# Mutations in a helical minibinder against a Halomonas enterobactin transport protein

A surface that mixes charged side chains with aromatic and other nonpolar groups poses a chemical problem: a binder must cover the greasy parts without stranding polar groups away from water. The target here presented such a surface. It was the periplasmic component of an ABC-type Fe2+-enterobactin transport system from an unclassified Halomonas.

Target sequence: MSNAHAQWATINRTNTETLLAIDAPLSGTAQQNGYHEWVGEPRIPDGVADIGLRSQPNLELMAQSPPTQTFISPMFTSLTERLERIAPVTSFSPYLPGTHTWQEIQTLTQQLGELTGHRLQAAQLMNETHT

Starting 65-residue binder: LRFFFNSSPKKAEKLFKELIELRDQLPDEPDEIINEYFDRAIKLFEKALKNPESAFEFRRYIDQF

Folding the sequences together gives this model.
């Protein structure tokens, strides 16, 4: 087994939670204290960098170990030009309110699995739901 | 899936206040799309106050922030 070069960065907690659940390696995540308080599981591994505030990520830190791609959500679109200096950015708009919440989560999981090459883990996660 | 909102109203209120603080940190320029996302968060918070079983919708929605 060679080293794993592909690593992803996330700004919002939903992308962080999903990538961890499908075993995608993370280079950095924003505001890890908020993730621990409000999400908790899956746990962020100790080696993942805390890249600062969601509204104002630490771009110098990210540039020291650039991710393969950074995932954001639409409310952070204003960061796109700055983040794209470091690595490609993909924005997801995953949520509609109401009875369709599970379907939106499944769509996000499938899309992230495809983008990271973790399709099998994404499919397994969707099959292991507790609904 | 265990929703903290159902068992701790104070934590749910704290999470909503975090959302409001994030809105203040984002660009001052009016953005219809961002306003729509925050408006939806407010409606989901109000729904969760009336129907705690819907609190997971609020929690998942606000995580995208």
């Amino acid at each position: 087994m060679s080293n794993a070069h592909a690593q992803w960065a996330t700004i919002n907690r939903t992308n962080t939670e999903t990538l961890l659940a499908i075993d995608a390696p993370l280079s950095g995540t924003a505001q890890q204290n908020g993730y621990h308080e409000w999400v908790g599981e899956p746990r962020i591994p100790d080696g993942v960098a805390d890249i600062g505030l969601r509204s104002q990520p630490n771009l110098e830190l990210m540039a020291q170990s650039p991710p393969t791609q950074t995932f954001i959500s639409p409310m952070f679109t204003s960061l796109t030009e700055r983040l794209e200096r470091i690595a490609p950015v993909t924005s997801f708009s995953p949520y509609l309110p109401g009875t369709h919440t599970w379907q939106e989560i499944q769509t996000l999981t499938q899309q992230l699995g495809e983008l990271t090459g973790h399709r099998l883990q994404a499919a397994q996660l969707m099959n292991e739901t507790h609904t | 899936l265990r929703f903290f909102f159902n068992s701790s109203p104070k934590k749910a209120e704290k999470l909503f206040k975090e959302l409001i603080e994030l809105r203040d940190q984002l660009p001052d320029e009016p953005d219809e799309i961002i306003n729509e996302y925050f408006d939806r968060a407010i409606k989901l918070f109000e729904k969760a106050l009336k129907n705690p079983e819907s609190a997971f919708e609020f929690r998942r929605y606000i995580d995208q922030f």

All structures and outcomes were computed, with no confirmation by experiment. Each mutant was made from the current lead, initially the starting binder, and compared with it.

## 1. Arg59 to Leu

Binder Arg59, in helix 4, had no assignable contacts because the starting design could not be placed reliably on the target. With Leu there, the ranking was essentially unchanged. Placement stayed uncertain, and the mutation was not kept.

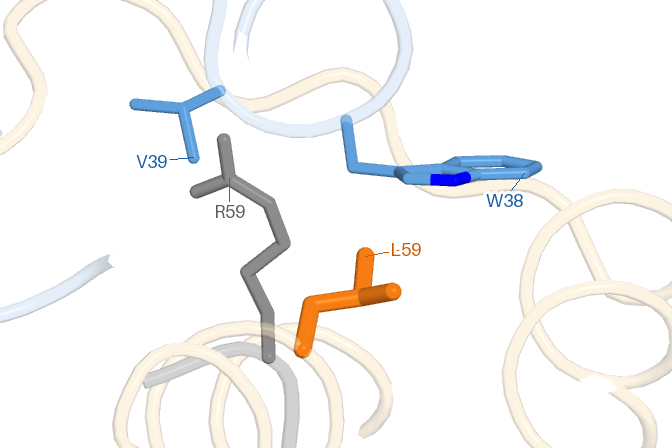
Arg59 to Leu, with the old side chain gray, the new one orange, and target Trp38 and Val39 blue. Here and below, any dashes link polar atoms that lie close in one sampled model; a bond that most other predictions lack is treated as absent in the text.

## 2. Lys14 to Arg and Asp63 to Glu

These charge-preserving mutations fell in helices 2 and 4, where the original partners were unknown. The mutant ranked about level with the current lead and was set aside. Arg14 formed a salt bridge with target Glu37 and touched Trp38. Glu63 made backbone hydrogen bonds with target Arg13 and Thr14 and touched Val39, but lay near the like-charged Glu17.

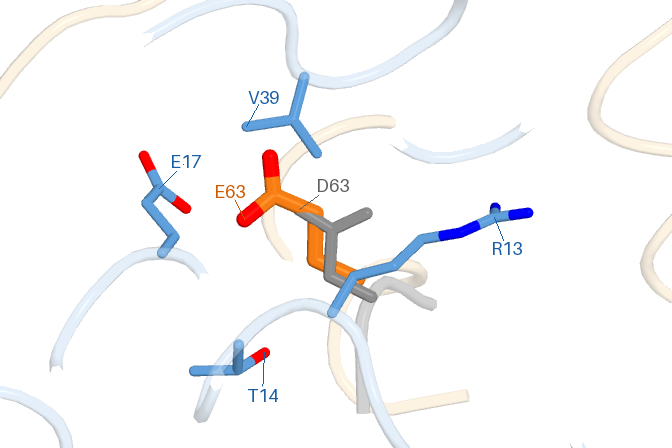
Asp63 to Glu, with target Arg13, Thr14, Glu17 and Val39.

## 3. Leu44 to Gln

An amide replaced binder Leu44 in helix 3, which had no defined contacts. The change was predicted to be harmless but brought no gain. No dependable binding geometry emerged, and Leu stayed.

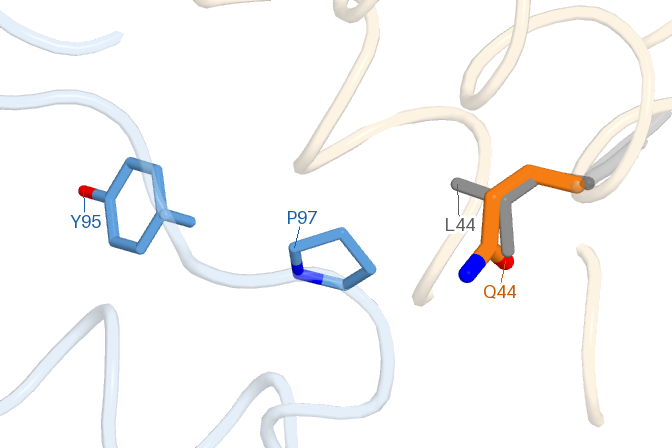
Leu44 to Gln, with target Tyr95 and Pro97.

## 4. Glu18 to Leu

This mutation removed a negative charge from helix 2, at a position with no established partner. The mutant ranked lower and was discarded. Neither design could be placed reliably, so contacts could not explain the loss.

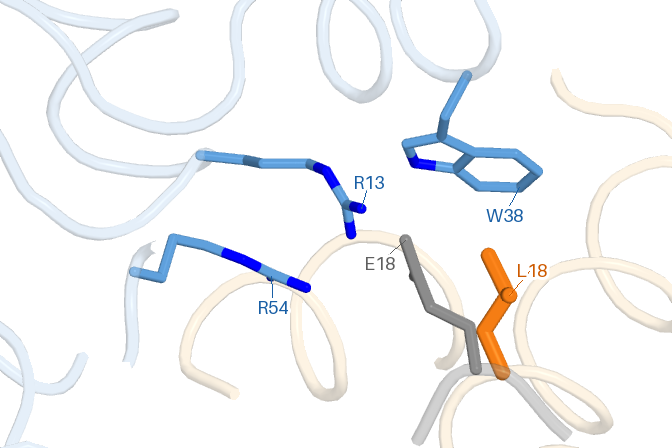
Glu18 to Leu, with target Arg13, Trp38 and Arg54.

## 5. Arg40 to Glu

The charge was reversed at binder Arg40 in helix 3, whose contacts were likewise undefined. The modelled interface improved greatly, and this mutant became the current lead. The binder now adopted a defined position, with Glu40 resting against target Gly98 and hydrogen bonding to His100. A carboxylate may have suited this loop better than the longer, positive Arg.

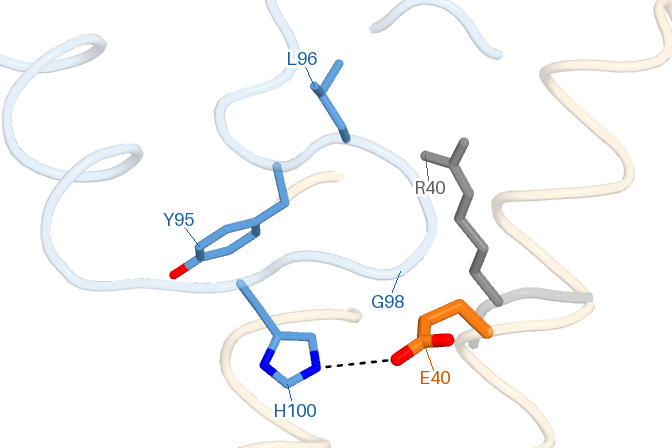
Arg40 to Glu, with target Tyr95, Leu96, Gly98 and His100.

## 6. Glu18 to Thr, Tyr37 to Trp and Asp63 to Gln

Binder Glu18 had formed salt bridges with target Arg13 and Arg54. Tyr37, in helix 3, had lain against target Met75, Ser93, Leu96 and Pro97, hydrogen bonding to Ser93 and the Tyr95 backbone. Binder Asp63 had paired with the charge of target Arg13 and made backbone hydrogen bonds with Arg13 and Thr14.

Together, the mutations were predicted to weaken binding severely and were dropped. The binder no longer settled reliably on the target. Lost salt bridges or a bulky indole in place of the phenol could have been responsible, but no single mutation could be blamed.

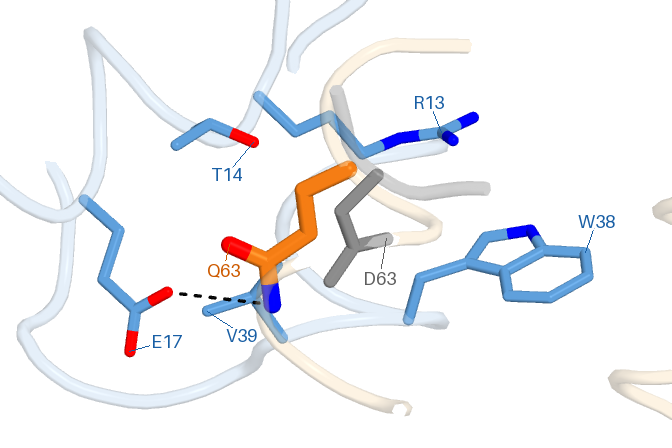
Asp63 to Gln, with target Arg13, Thr14, Glu17, Trp38 and Val39.

## 7. Arg2 to His, Asp63 to Asn and Gln64 to Ala

Binder Arg2, in helix 1, had no persistent partner. Asp63 had engaged target Arg13 but also sat near the negative Glu17. Its neighbour Gln64 had touched target Pro94 and Tyr95, hydrogen bonding to Ser93 and the Tyr95 backbone.

This mutant ranked higher and became the current lead. Asn63 kept the backbone bonds and hydrogen bonded to target Arg13 and the Trp38 backbone. Ala64 retained backbone bonds to target Asn12 and Thr14 and contact with Pro94 and Tyr95, while binder His2 stayed free. Elsewhere, binder Phe38 reached target Met75. Relief of repulsion from target Glu17 was a plausible contributor, though it was not tested alone.

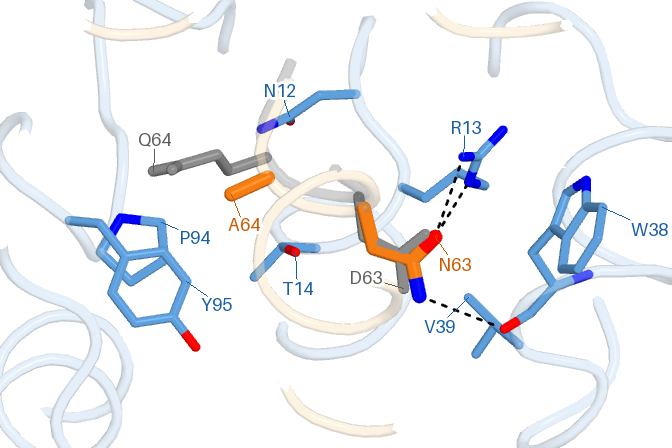
Asp63 to Asn and Gln64 to Ala, with target Asn12, Arg13, Thr14, Trp38, Val39, Pro94 and Tyr95.

## 8. Phe4 to Leu and Lys14 to Leu

Binder Phe4, in helix 1, had made no lasting contact, whereas Lys14 had bridged to target Glu37 and leaned on Trp38. Predicted binding hardly changed, and neither mutation was kept. Leu14 lost the salt bridge but still met target Trp38, suggesting that this charge pair was dispensable.

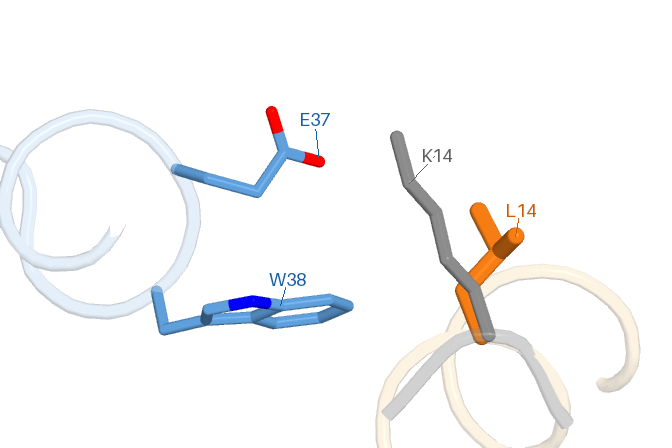
Lys14 to Leu, with target Glu37 and Trp38.

## 9. Phe4 to Leu

The noncontacting binder Phe4 was next mutated alone. The modelled interface neither improved nor deteriorated, so the current lead stood. Leu4 also found no steady partner, which probably explained the indifference.

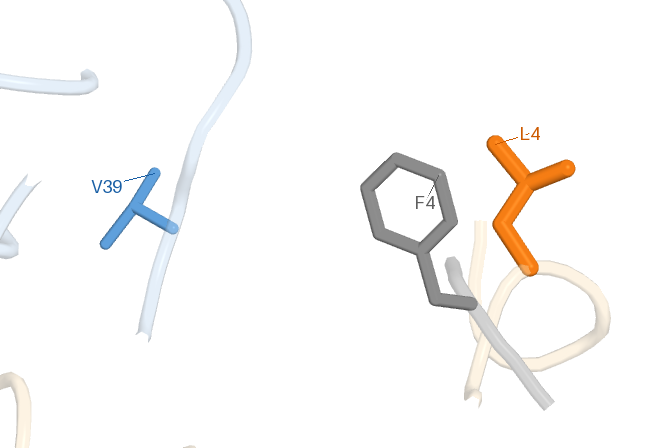
Phe4 to Leu, with target Val39.

## 10. Leu1 to Ala and Lys11 to Ile

The binder's terminal Leu1 had no regular contact, and Lys11 in helix 2 had touched target Trp38. The pair was predicted to be harmless and was not adopted. Ile11 still touched that ring, suggesting that either side chain could supply the hydrocarbon contact.

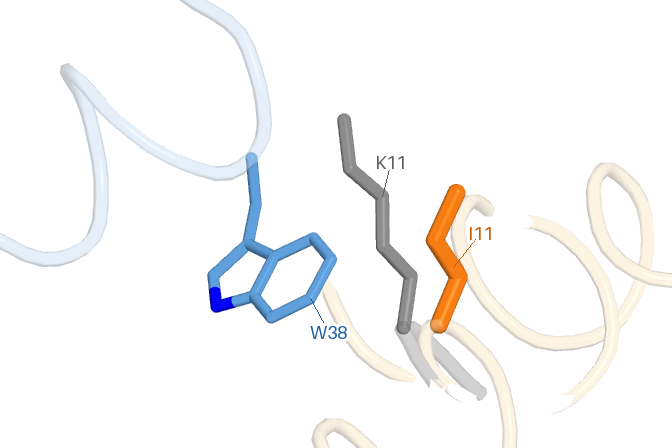
Lys11 to Ile, with target Trp38.

## 11. Leu44 to His

In the current lead, binder Leu44 rested against target His100. With His substituted, the modelled interface deteriorated sharply, and the mutant was rejected. His44 held no steady contact, and binder Ile33 lost target Pro97 while binder Pro27 gained target Ser78. The polar ring may have disrupted a nonpolar fit and shifted the binder. Gln had been tolerated here, but before there was a defined interface to disturb.

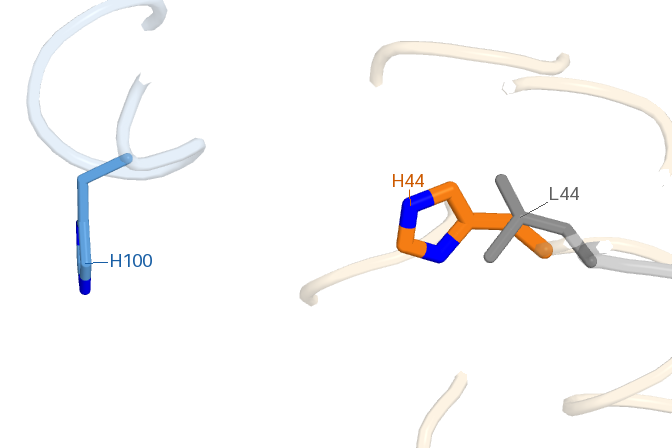
Leu44 to His, with target His100.

## 12. Leu1 to Met and Glu36 to Lys

Binder Leu1 had been unengaged, and Glu36 in helix 3 had touched target Pro97. The ranking barely moved, leaving the current lead in place. Lys36 met the same proline, so charge appeared to matter little there.

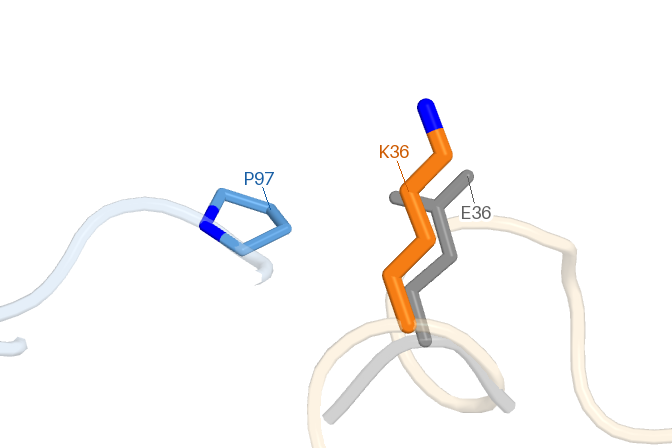
Glu36 to Lys, with target Pro97.

## 13. Leu26 to Asn and Phe65 to Tyr

Leu26, in a binder loop, had grazed target Met75 and Phe76. The terminal Phe65 had lain against target Met75, its backbone hydrogen bonding to Ser73. The combination was predicted to be very harmful and was abandoned. The mutant could not be positioned with confidence. Both mutations added polarity near a hydrophobic patch, a likely cost that could not be apportioned between them.

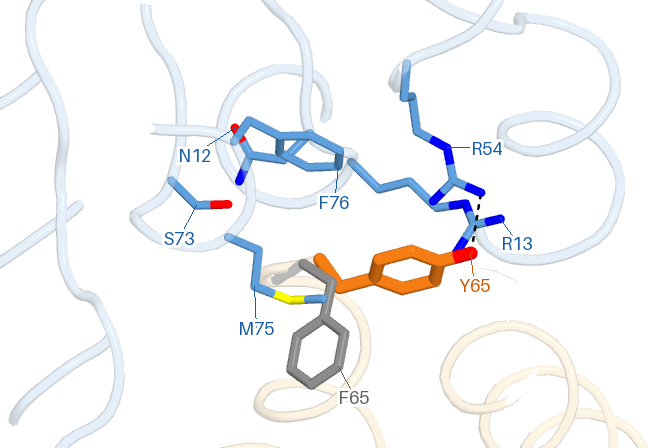
Phe65 to Tyr, with target Asn12, Arg13, Arg54, Ser73, Met75 and Phe76.

## 14. His2 to Phe and Phe3 to Leu

Neither of these helix 1 residues had engaged the target consistently. The mutant ranked alongside the current lead, which was retained. The replacements were equally unengaged, consistent with this helix lying outside the interface.

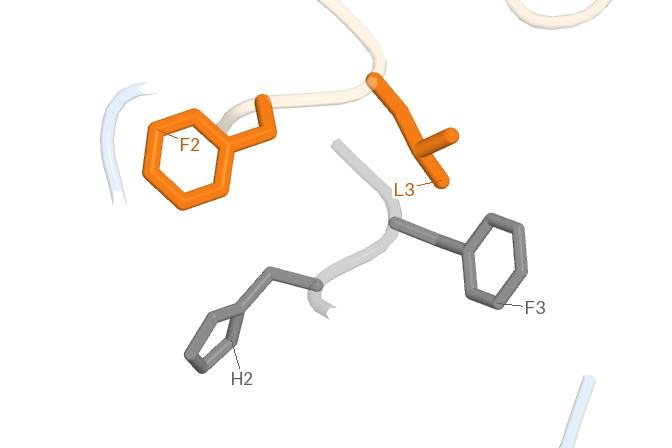
His2 to Phe and Phe3 to Leu, with the old binder overlaid on the new pose and no target residue close enough to draw.

## 15. Phe3 to Met and Ile62 to Leu

Binder Phe3 had lacked a partner, and Ile62 in helix 4 had only brushed target Arg13. Predicted binding stayed about the same, and the mutations were not carried forward. Leu62 skimmed target Arg13 and Arg54, probably too lightly to matter. Binder Asn63 lost its bond to the target Trp38 backbone without evident cost.

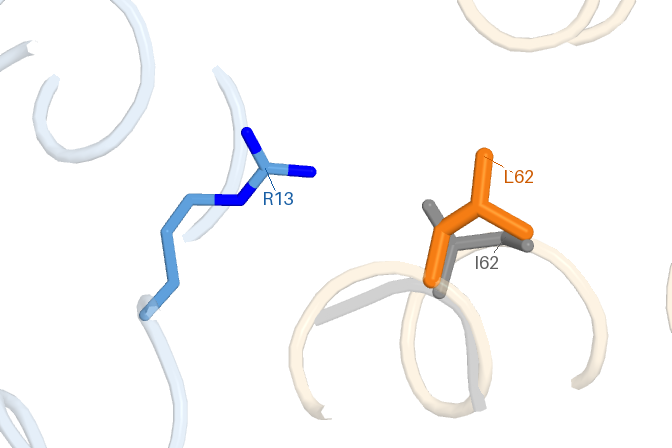
Ile62 to Leu, with target Arg13.

## 16. Leu22 to Asp and Glu36 to Ser

Binder Leu22, in helix 2, had contacted target Phe76, and binder Glu36 had contacted target Pro97. The pair was predicted to strengthen binding and was kept. Asp22 formed a salt bridge with target Arg54, while Ser36 scarcely reached the proline. Binder Leu19 gained target Met75, and binder Glu18 exchanged its bridge to target Arg13 for contact with Trp38, near the like-charged Glu37. The new salt bridge offered a likely explanation, although neither mutation was isolated.

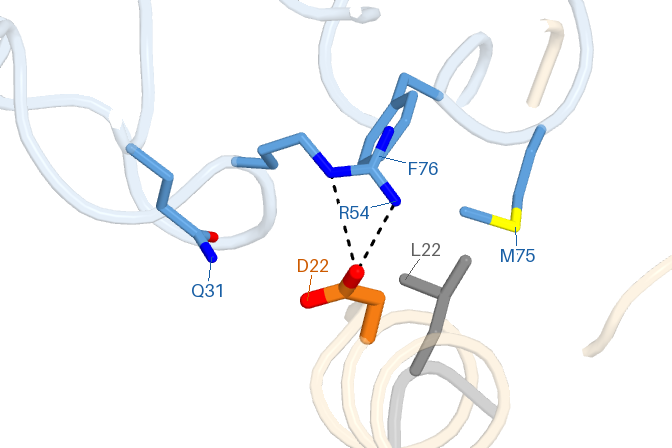
Leu22 to Asp, with target Gln31, Arg54, Met75 and Phe76.

## The resulting design and what the target favored

Mutant 16 was the best overall and ranked far above the start, with a confidently predicted interface. It carried Arg2 to His, Leu22 to Asp, Glu36 to Ser, Arg40 to Glu, Asp63 to Asn and Gln64 to Ala.

Final sequence: LHFFFNSSPKKAEKLFKELIEDRDQLPDEPDEIINSYFDEAIKLFEKALKNPESAFEFRRYINAF

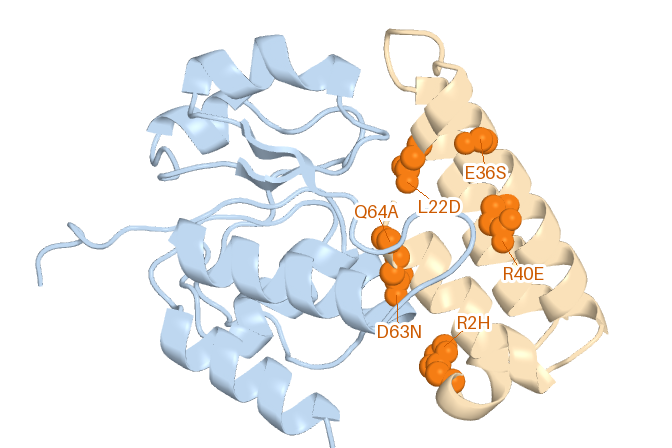
The whole final complex, with the target pale blue, the binder pale orange and side chains that differ from the start as orange spheres.

The predictions favored a hydrophobic centre, with binder Leu19, Leu26, Phe38 and Phe65 around target Met75, and binder Tyr37 against target Pro74, Leu96 and Pro97. Around it, they favored an acidic residue at binder position 22 facing target Arg54, and hydrocarbon contact from positions 11, 14 and 15 to target Trp38. Neutral Asn63 and small Ala64 suited the binder segment whose backbone bonded to target Asn12 and Thr14. Glu at binder position 40 gave the one large gain traceable to a single mutation, and Leu was preferred to His at 44, although neither was among the final contacts.

The predictions argued against Leu at binder position 18, added polarity at 26 and 65 together, and the combination of Thr18, Trp37 and Gln63. Binder positions 1 to 4 and 36 tolerated varied side chains.